# Redesigning an antibody Fv against FtsQ

An arginine on a helix of FtsQ, a cell division protein from Bacteroidota, reaches two acidic side chains of an antibody Fv at once. Around it lies a site made of helical surface, loops and a short piece of strand. All structures and binding changes described here are computed, not measured.

Target sequence: MIAFIQHDKFWKAQVAQLDMNSRGEITILPQVTGQLVEFGSAVDFENKFRKLMIFYKEILPTRGWTRYKRINLEYDGQIIAE

Starting Fv: VH: QVQLQESGPGLVAPSQSLSITCTVSGFSLTNYAVNWVRQPPGKGLEWLGMILHDDKTSYNSALKSRLSISKDNSKSQVFLKMNSLHTDDTARYYCARVRNSALDYWGQGTTVTVSS VL: DIVLTQSPASLSASVGETVTITCRASGNEPGFNAWYQQKQGKSPQLLVYYADSLADGVPSRFSGSGSGTQYSLKINSLQPDDFGSYYCQHIVDSLYTFGGGTKLEIK

Predicted structure:
């Protein structure tokens, strides 16, 4: 996961902070937004980053960059944003 | 290994209520959302609603006043209830699992006929 | 409320041809895109998620493309087993919308 971030130009620029708790749950603080990204575990991280990329590239420019405070990628299904 | 199976009443009279049960296996309802979708004979797919891992629900706005989705995680069952049935509610009813913002596994569906 | 316009509504093509089906969401409401195949008398099956990712077991002659509000499904080198109905789907804010479907008939 960390190597993936460091070798991706977009994610290297966007991941300002990455925290992991004692249960292996990851939280990401993006550079460009004040959003808290609740990533969950590193399992299936490439698909989670693809989902987040679609959200940033396709959805947020239209719906507003400040519309959501938290984005949850932990649960399979869909992005849960508030 | 992932399976979903719908069970419903088959024939229902107009103005009555419809109840359908989706029984799932191979995954936990605490980790995955489940959608309900219907298909009238010879017609396209219509989304009805969804229940998330944490019991939050979302519904098709045109049907929301008549729909209720609930689940029992310990029984691996999701429930669809629709009130005030019309003959236009005659359809095959599916449940489907959500993964990667898509419906990756579907039940075989159960046909419900609303006949006056 | 999003209307998902799928084109064409029906299509006849010969084995070996390439076909393209298109899907457009109403308004400026971008979201996630998926494509499904439904053979006569069967449940739908996922073909494409995230606009261009193939589901497991889907042949590489299928491909998805597009972004924002406009998406396409392309089937190269059409096979007899490919006839049936195809549906696009648009997902945003826990709301799912299906296109009207495309019936693909093999000549």
């Amino acid at each position: 996961m960390i190597a993936f971030i460091q070798h991706d130009k977009f994610w290297k620029a966007q991941v300002a902070q990455l925290d992991m708790n004692s249960r292996g749950e990851i939280t990401i603080l993006p550079q460009v937004t004040g959003q808290l990204v609740e990533f969950g575990s590193a399992v299936d991280f490439e698909n989670k980053f693809r989902k987040l990329m679609i959200f940033y590239k396709e959805i947020l420019p239209t719906r507003g960059w400040t519309r959501y405070k938290r984005i949850n990628l932990e649960y399979d299904g869909q992005i849960i944003a508030e | 290994q992932v399976q979903l199976q719908e069970s419903g009443p088959g024939l229902v009279a107009p103005s009555q209520s419809l109840s359908i049960t989706c029984t799932v296996s191979g995954f936990s309802l605490t980790n995955y959302a489940v959608n309900w979708v219907r298909q009238p004979p010879g017609k396209g797919l219509e989304w009805l609603g969804m229940i998330l891992h944490d019991d939050k629900t979302s519904y098709n706005s045109a049907l929301k006043s008549r729909l209720s989705i609930s689940k029992d995680n310990s029984k691996s069952q999701v429930f669809l209830k629709m009130n005030s049935l019309h003959t236009d509610d005659t359809a095959r009813y599916y449940c489907a699992r959500v993964r990667n913002s898509a419906l990756d596994y579907w039940g075989q569906g159960t046909t419900v006929t609303v006949s006056s | 409320d999003i209307v998902l316009t799928q084109s064409p509504a029906s299509l006849s093509a010969s084995v070996g041809e390439t076909v393209t089906i298109t899907c457009r969401a109403s308004g400026n409401e971008p979201g996630f895109n998926a494509w499904y195949q439904q053979k006569q008398g069967k449940s739908p099956q996922l073909l494409v998620y995230y606009a261009d990712s193939l589901a497991d077991g889907v042949p590489s002659r299928f491909s998805g493309s597009g972004s924002g509000t406009q998406y396409s499904l392309k089937i190269n080198s059409l096979q007899p087993d490919d006839f049936g109905s195809y549906y696009c789907q648009h997902i945003v804010d826990s709301l799912y919308t299906f296109g009207g479907g495309t019936k693909l008939e093999i000549k």

Numbering is sequential along each chain. Binder residues carry a VH or VL label, and unlabelled residues belong to FtsQ.

The arginine is R63, which forms salt bridges with VL E29 and VL D93. Nearby, VL F32 lies against K51, I54, I59 and I79, while VH meets the loop from Y75 to Q78. Each variant is built on the running best, initially this Fv, and compared with it.

## VH H53L and VL S94R

On this prediction, VH H53L with VL S94R would make binding weaker. Originally, VH H53 rests against Y75 and VL S94 hydrogen-bonds to Q78. Arginine may be too long to replace that serine, but the variant cannot be placed reliably, so its contacts are unknown.

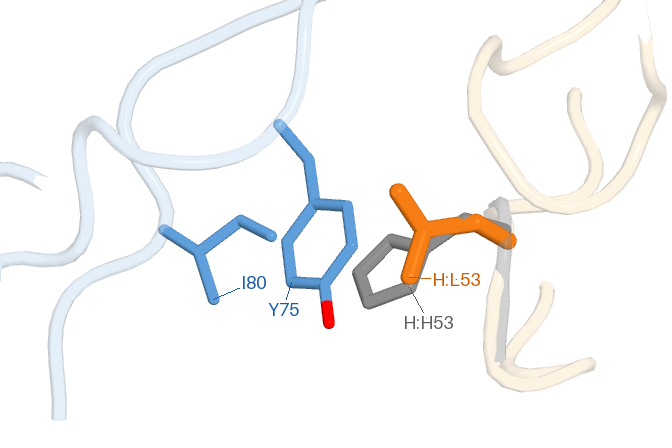
VH H53L near Y75 and I80, overlaid on the earlier pose, with the old side chain gray, the new one orange and target residues blue. Dashes in these pictures mark polar contacts in a single prediction; only those that persist from model to model count as bonds in the text.

## VH N100I and S101R, VL P30A and V92F

Predicted binding after VH N100I, VH S101R, VL P30A and VL V92F is reduced. The two CDR-H3 residues only graze the target beforehand, while VL P30 meets E58 and T62, and VL V92 meets R63. No dependable pose emerges, though an arginine introduced near K51 could cause repulsion.

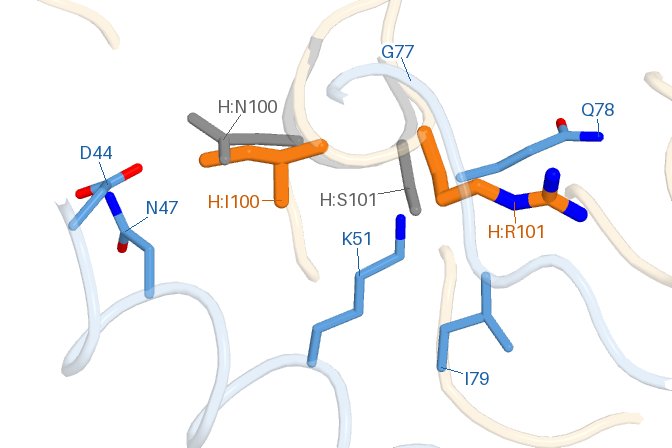
VH S101R and N100I overlaid on the earlier pose, near N47, K51 and G77.

## VH T30I and L52M, VL E29Y and S53T

For the variant with VH T30I, VH L52M, VL E29Y and VL S53T, predicted binding deteriorates. Tyrosine cannot reproduce the salt bridge from VL E29 to R63. The contacts of VH L52 with Q78 and VL S53 with R50 are also at stake, and the uncertain pose leaves the cause open.

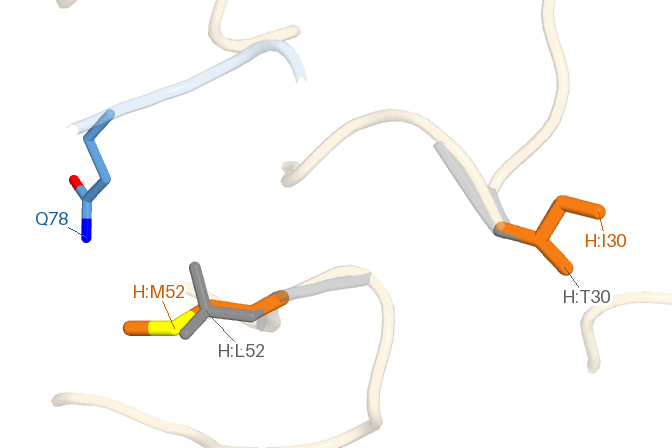
VH L52M and T30I overlaid on the earlier pose, with Q78.

## VH Y32A and VL S94L

In the variant with VH Y32A and VL S94L, the modelled interaction is weakened. Both changes remove a hydroxyl from a position that hydrogen-bonds to the target loop, VH Y32 to D76 and VL S94 to Q78. These losses are a plausible cause, although the new arrangement is unresolved.

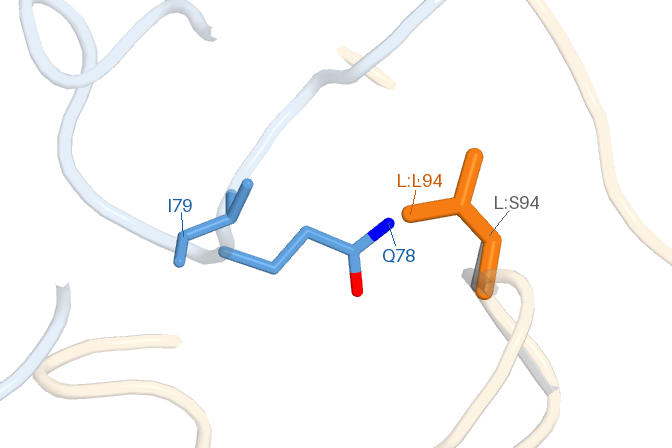
VL S94L overlaid on the earlier pose, beside Q78 and I79.

## VH V98A and VL V92L

The predicted effect of VH V98A with VL V92L is favorable. In CDR-L3, leucine keeps the valine's contact with R63 and also reaches I59. In CDR-H3, alanine gives up packing against G77 and only brushes D76. Extra hydrophobic contact may explain the gain, but the changes are not tested separately. This variant becomes the running best.

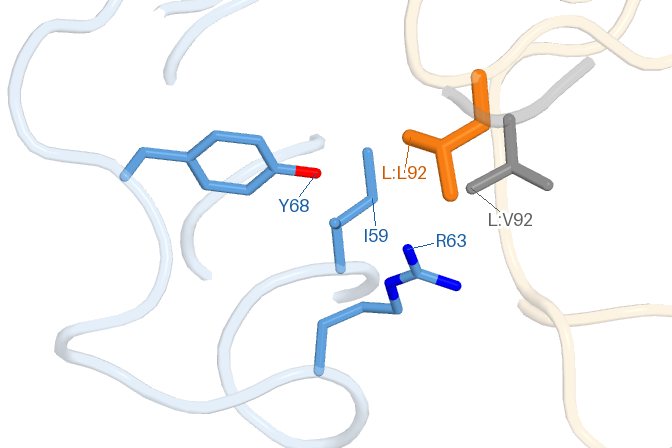
VL V92L beside I59, R63 and Y68.

## VH L52Y and N100G

Judged against the running best, VH L52Y with VH N100G confers greatly diminished predicted binding. VH L52 only skims D76 and G77 beforehand, while VH N100 lies against N47. Glycine removes that side chain and may loosen CDR-H3, but there is no trustworthy pose to check this against.

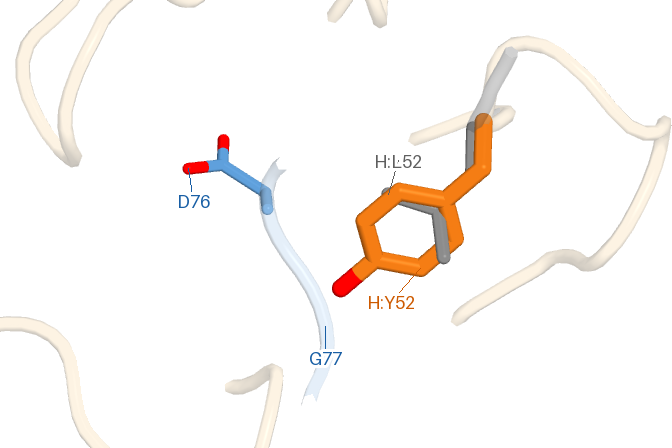
VH L52Y overlaid on the earlier pose, near D76 and G77.

## VH L52R and VL L92V

On this prediction, VH L52R with VL L92V would make binding much weaker. The first puts a charge in CDR-H2 near D76, and the second removes the leucine that reaches I59. The complex is too uncertain to divide the loss between them.

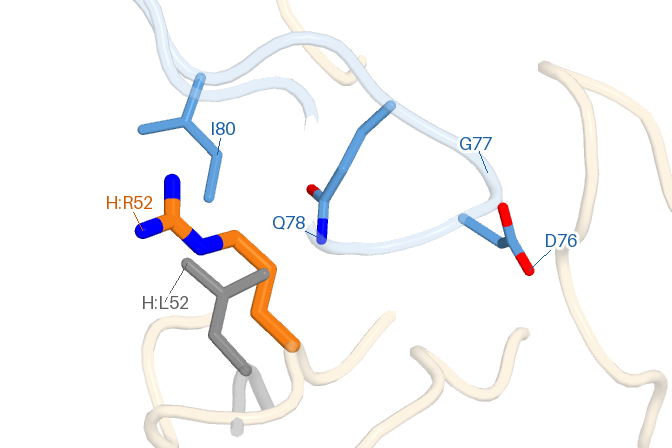
VH L52R with D76, G77, Q78 and I80.

## VH R99K and S101E

Predicted binding after VH R99K and VH S101E is greatly improved, even though the salt bridge from VH R99 to D44 disappears. Where serine made only glancing contact, VH E101 lies against Q78, hydrogen-bonds to the backbone of I79 and pairs its own backbone with that of G77. Its neighbor VH N100 gains hydrogen bonds to N47 and the D76 backbone.

CDR-H3 thus appears to settle along the target's main chain, which may outweigh the lost charge pair. Both changes enter the running best.

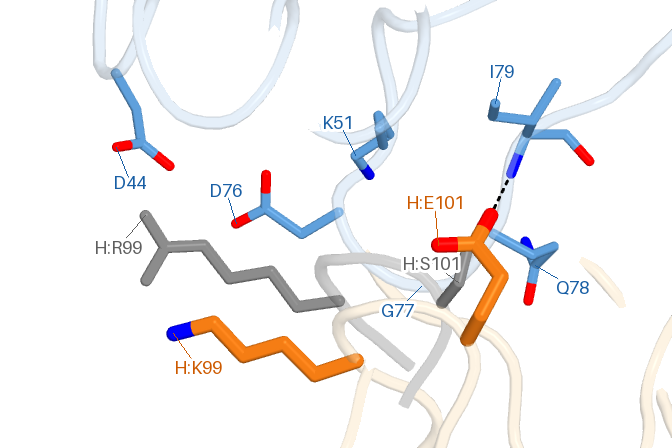
VH S101E and R99K with D44, K51 and the loop from D76 to I79.

## VH A98V, K99R and E101N, VL L92V

For the variant with VH A98V, VH K99R, VH E101N and VL L92V, predicted binding deteriorates sharply. This restores the starting sequence except for asparagine at VH 101. It gives up both the glutamate along G77 to I79 and the leucine against I59, and no convincing pose remains.

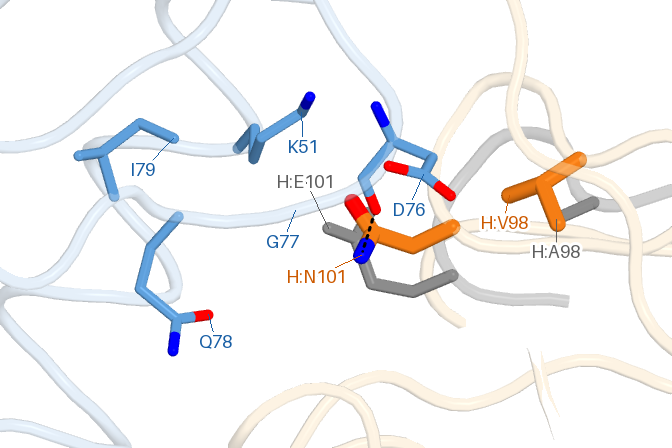
VH E101N and A98V near K51 and the loop from D76 to I79.

## VH E101D and VL Y49F

In the variant with VH E101D and VL Y49F, the modelled interaction is weakened. Aspartate forms a salt bridge with K51, but no longer reaches Q78 or the I79 backbone, and sits close to the like charge of D76. VH Y32 also loses D76, while the framework phenylalanine gains contact with N47. The comparison suggests that reach matters at VH 101 as well as charge.

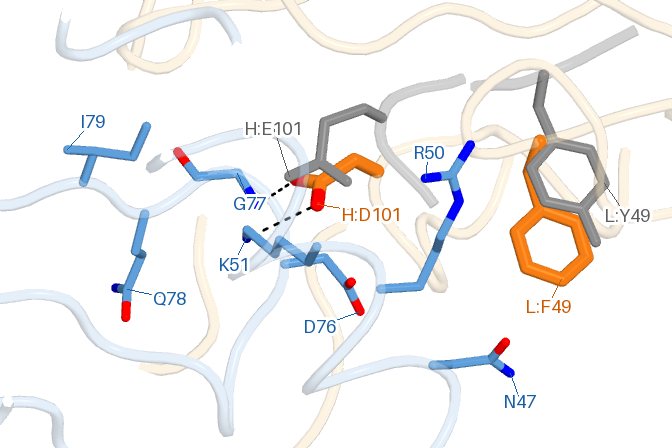
VH E101D and VL Y49F with N47, K51, D76 and neighboring target residues.

## VH N31G, VL A51G, S53A and I91Y

The predicted effect of VH N31G, VL A51G, VL S53A and VL I91Y is favorable. Isoleucine at VL 91 only grazes Q78, whereas tyrosine lies against it and hydrogen-bonds to the I79 backbone. VH L52 now meets I80, and VH E101 fits against K51 and I79.

The glycines add no contacts, and VL A53 loses the serine's hydrogen bond to R50. The tyrosine is therefore the likeliest contributor, though it is not isolated. All four changes join the running best.

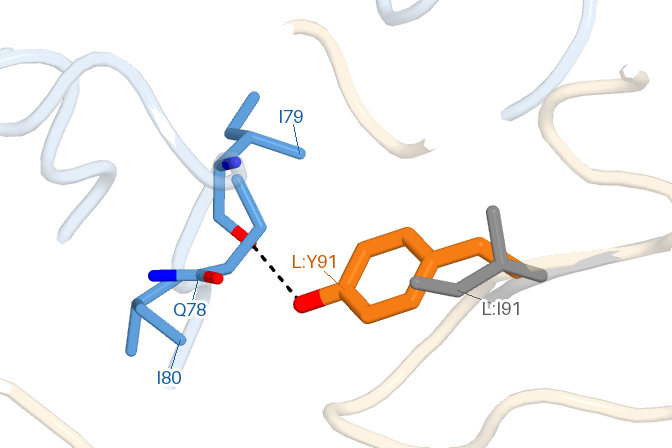
VL I91Y beside Q78, I79 and I80.

## VH A33L, H53I and E101H, VL F32N

Judged against the running best, VH A33L, VH H53I, VH E101H and VL F32N confer greatly diminished predicted binding. Histidine cannot replace the salt bridge that VH E101 now makes with K51, and asparagine is a poor substitute for the VL F32 ring against I54, I59 and I79. Either could be costly, but the variant's position on FtsQ is undetermined.

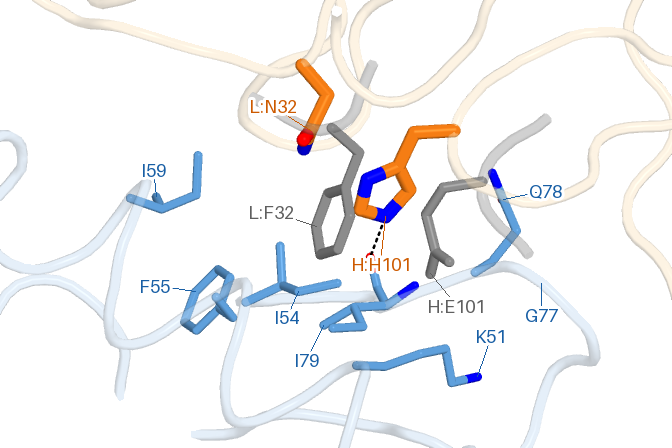
VH E101H and VL F32N near K51, I54, I59 and I79.

## VL Y50I and D93G

On this prediction, VL Y50I with VL D93G would make binding much weaker. In CDR-L2, isoleucine still touches R50, K51 and I54, but loses the tyrosine's hydrogen bond and packing with N47. Glycine loses the aspartate's salt bridge to R63 and hydrogen bond to Y68. New contacts from CDR-H1 to the target loop apparently do not compensate.

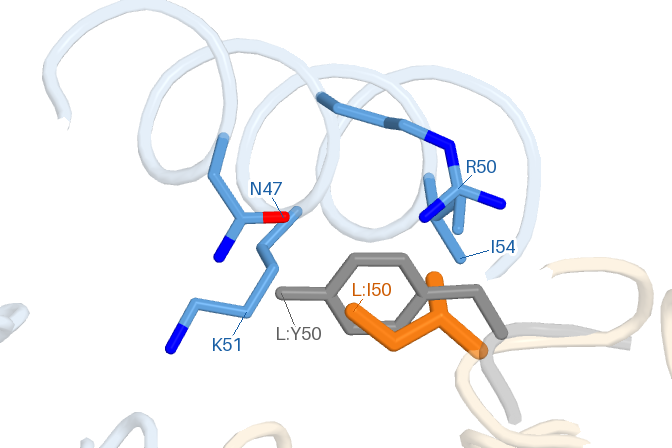
VL Y50I with N47, R50, K51 and I54.

## VH L52P and VL Y96T

Predicted binding after VH L52P and VL Y96T is greatly reduced. Proline loses the leucine's contact with I80, while VL 96 touches the target only lightly in either form. So large a loss may also reflect altered loop shape or VH–VL packing, which these contacts cannot show.

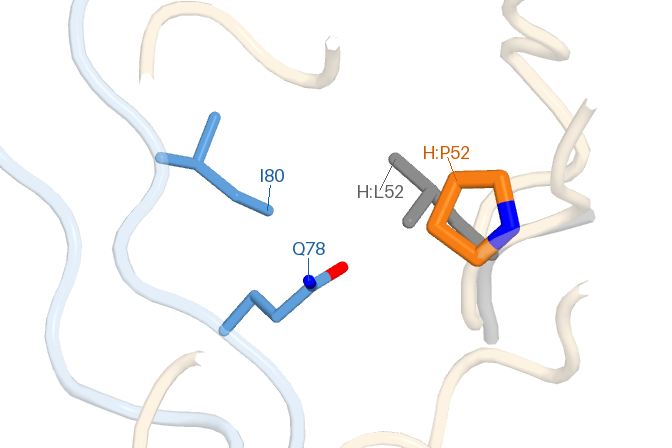
VH L52P near Q78 and I80.

## VH H53L and VL P30M

For the variant with VH H53L and VL P30M, predicted binding deteriorates. Leucine keeps the contact with Y75, and methionine keeps I59 and T62 while trading R63 for E58. These small differences do not explain the result, though proline may help hold CDR-L1 in shape.

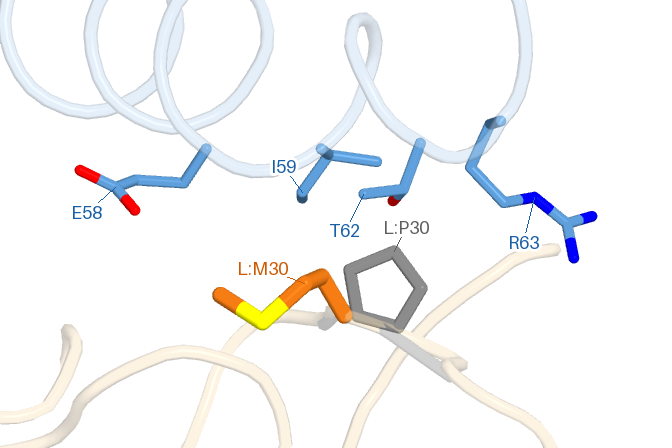
VL P30M with E58, I59, T62 and R63.

## VH L52F and VL D52N

In the variant with VH L52F and VL D52N, the modelled interaction is essentially preserved. Phenylalanine retains I80 and adds Q78, while asparagine turns the salt bridge with R50 into a hydrogen bond. The effects may cancel, or both may be small. The running best stays as it is.

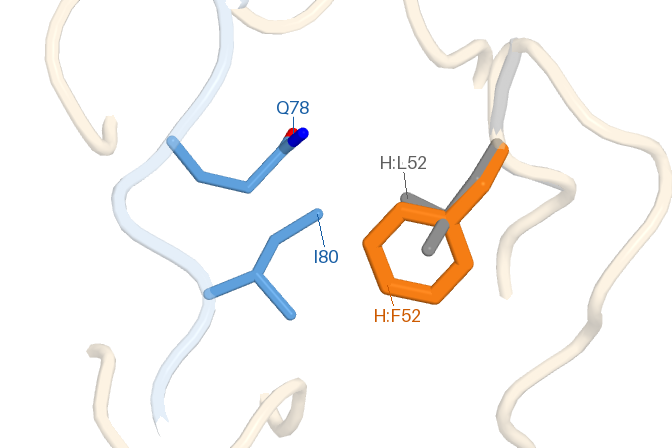
VH L52F beside Q78 and I80.

## VH H53Y and VL D93G

The predicted effect of VH H53Y with VL D93G is detrimental. Tyrosine rests against Y75 as histidine does, but glycine again abandons R63 and Y68. Both variants containing VL D93G fare worse, which suggests that the aspartate matters, although neither tests it alone.

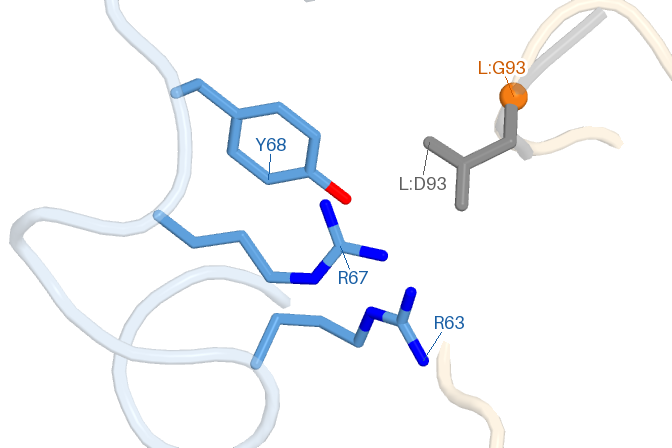
VL D93G near R63, R67 and Y68.

## VH A33M and VL A53L

Judged against the running best, VH A33M with VL A53L confers greatly diminished predicted binding. Methionine reaches Y75, Q78 and I80, where alanine only grazes Q78, and leucine remains marginal at R50. However, VH L52 loses I80 and VL D52 loses its salt bridge to R50. The added bulk may displace useful neighbors.

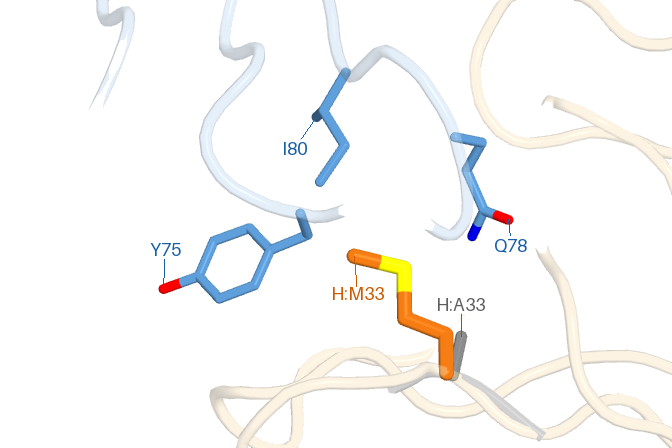
VH A33M with Y75, Q78 and I80.

## The resulting design

The best design overall carries VH N31G, V98A, R99K and S101E, with VL A51G, S53A, I91Y and V92L. It is predicted to bind far better than the starting Fv, and its interface is modelled with confidence.

Final Fv: VH: QVQLQESGPGLVAPSQSLSITCTVSGFSLTGYAVNWVRQPPGKGLEWLGMILHDDKTSYNSALKSRLSISKDNSKSQVFLKMNSLHTDDTARYYCARAKNEALDYWGQGTTVTVSS VL: DIVLTQSPASLSASVGETVTITCRASGNEPGFNAWYQQKQGKSPQLLVYYGDALADGVPSRFSGSGSGTQYSLKINSLQPDDFGSYYCQHYLDSLYTFGGGTKLEIK

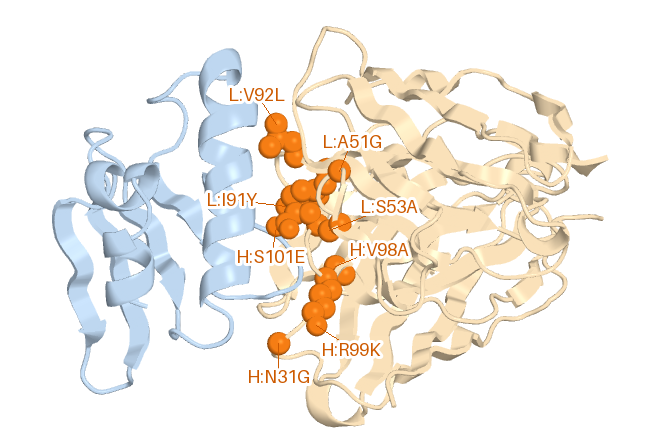
The final complex, with FtsQ pale blue, the Fv pale orange and side chains that differ from the start as orange spheres.

## What FtsQ asks of a binder

The predictions favor a binder that hydrogen-bonds to the exposed backbone from D76 to I79. VH N100 and VH E101 supply main-chain partners, with the glutamate also pairing with K51, and VL Y91 reaches the I79 backbone. VH Y32 adds a hydrogen bond to D76.

On the helical surface, they favor aromatic rings at VL 32 and VL 50, leucine at VL 92 and proline at VL 30, together covering I54, I59 and their neighbors. Acidic residues at VL 29 and VL 93 suit R63. R50 appears less demanding, and VH 52 seems to accept leucine or phenylalanine against I80.

Changes to avoid, on these predictions, include shortening or neutralizing VH E101, removing VL D93, replacing the contacting aromatic rings with smaller groups and adding bulk at VH 33. Because every variant combines changes, these single-position preferences remain inferences.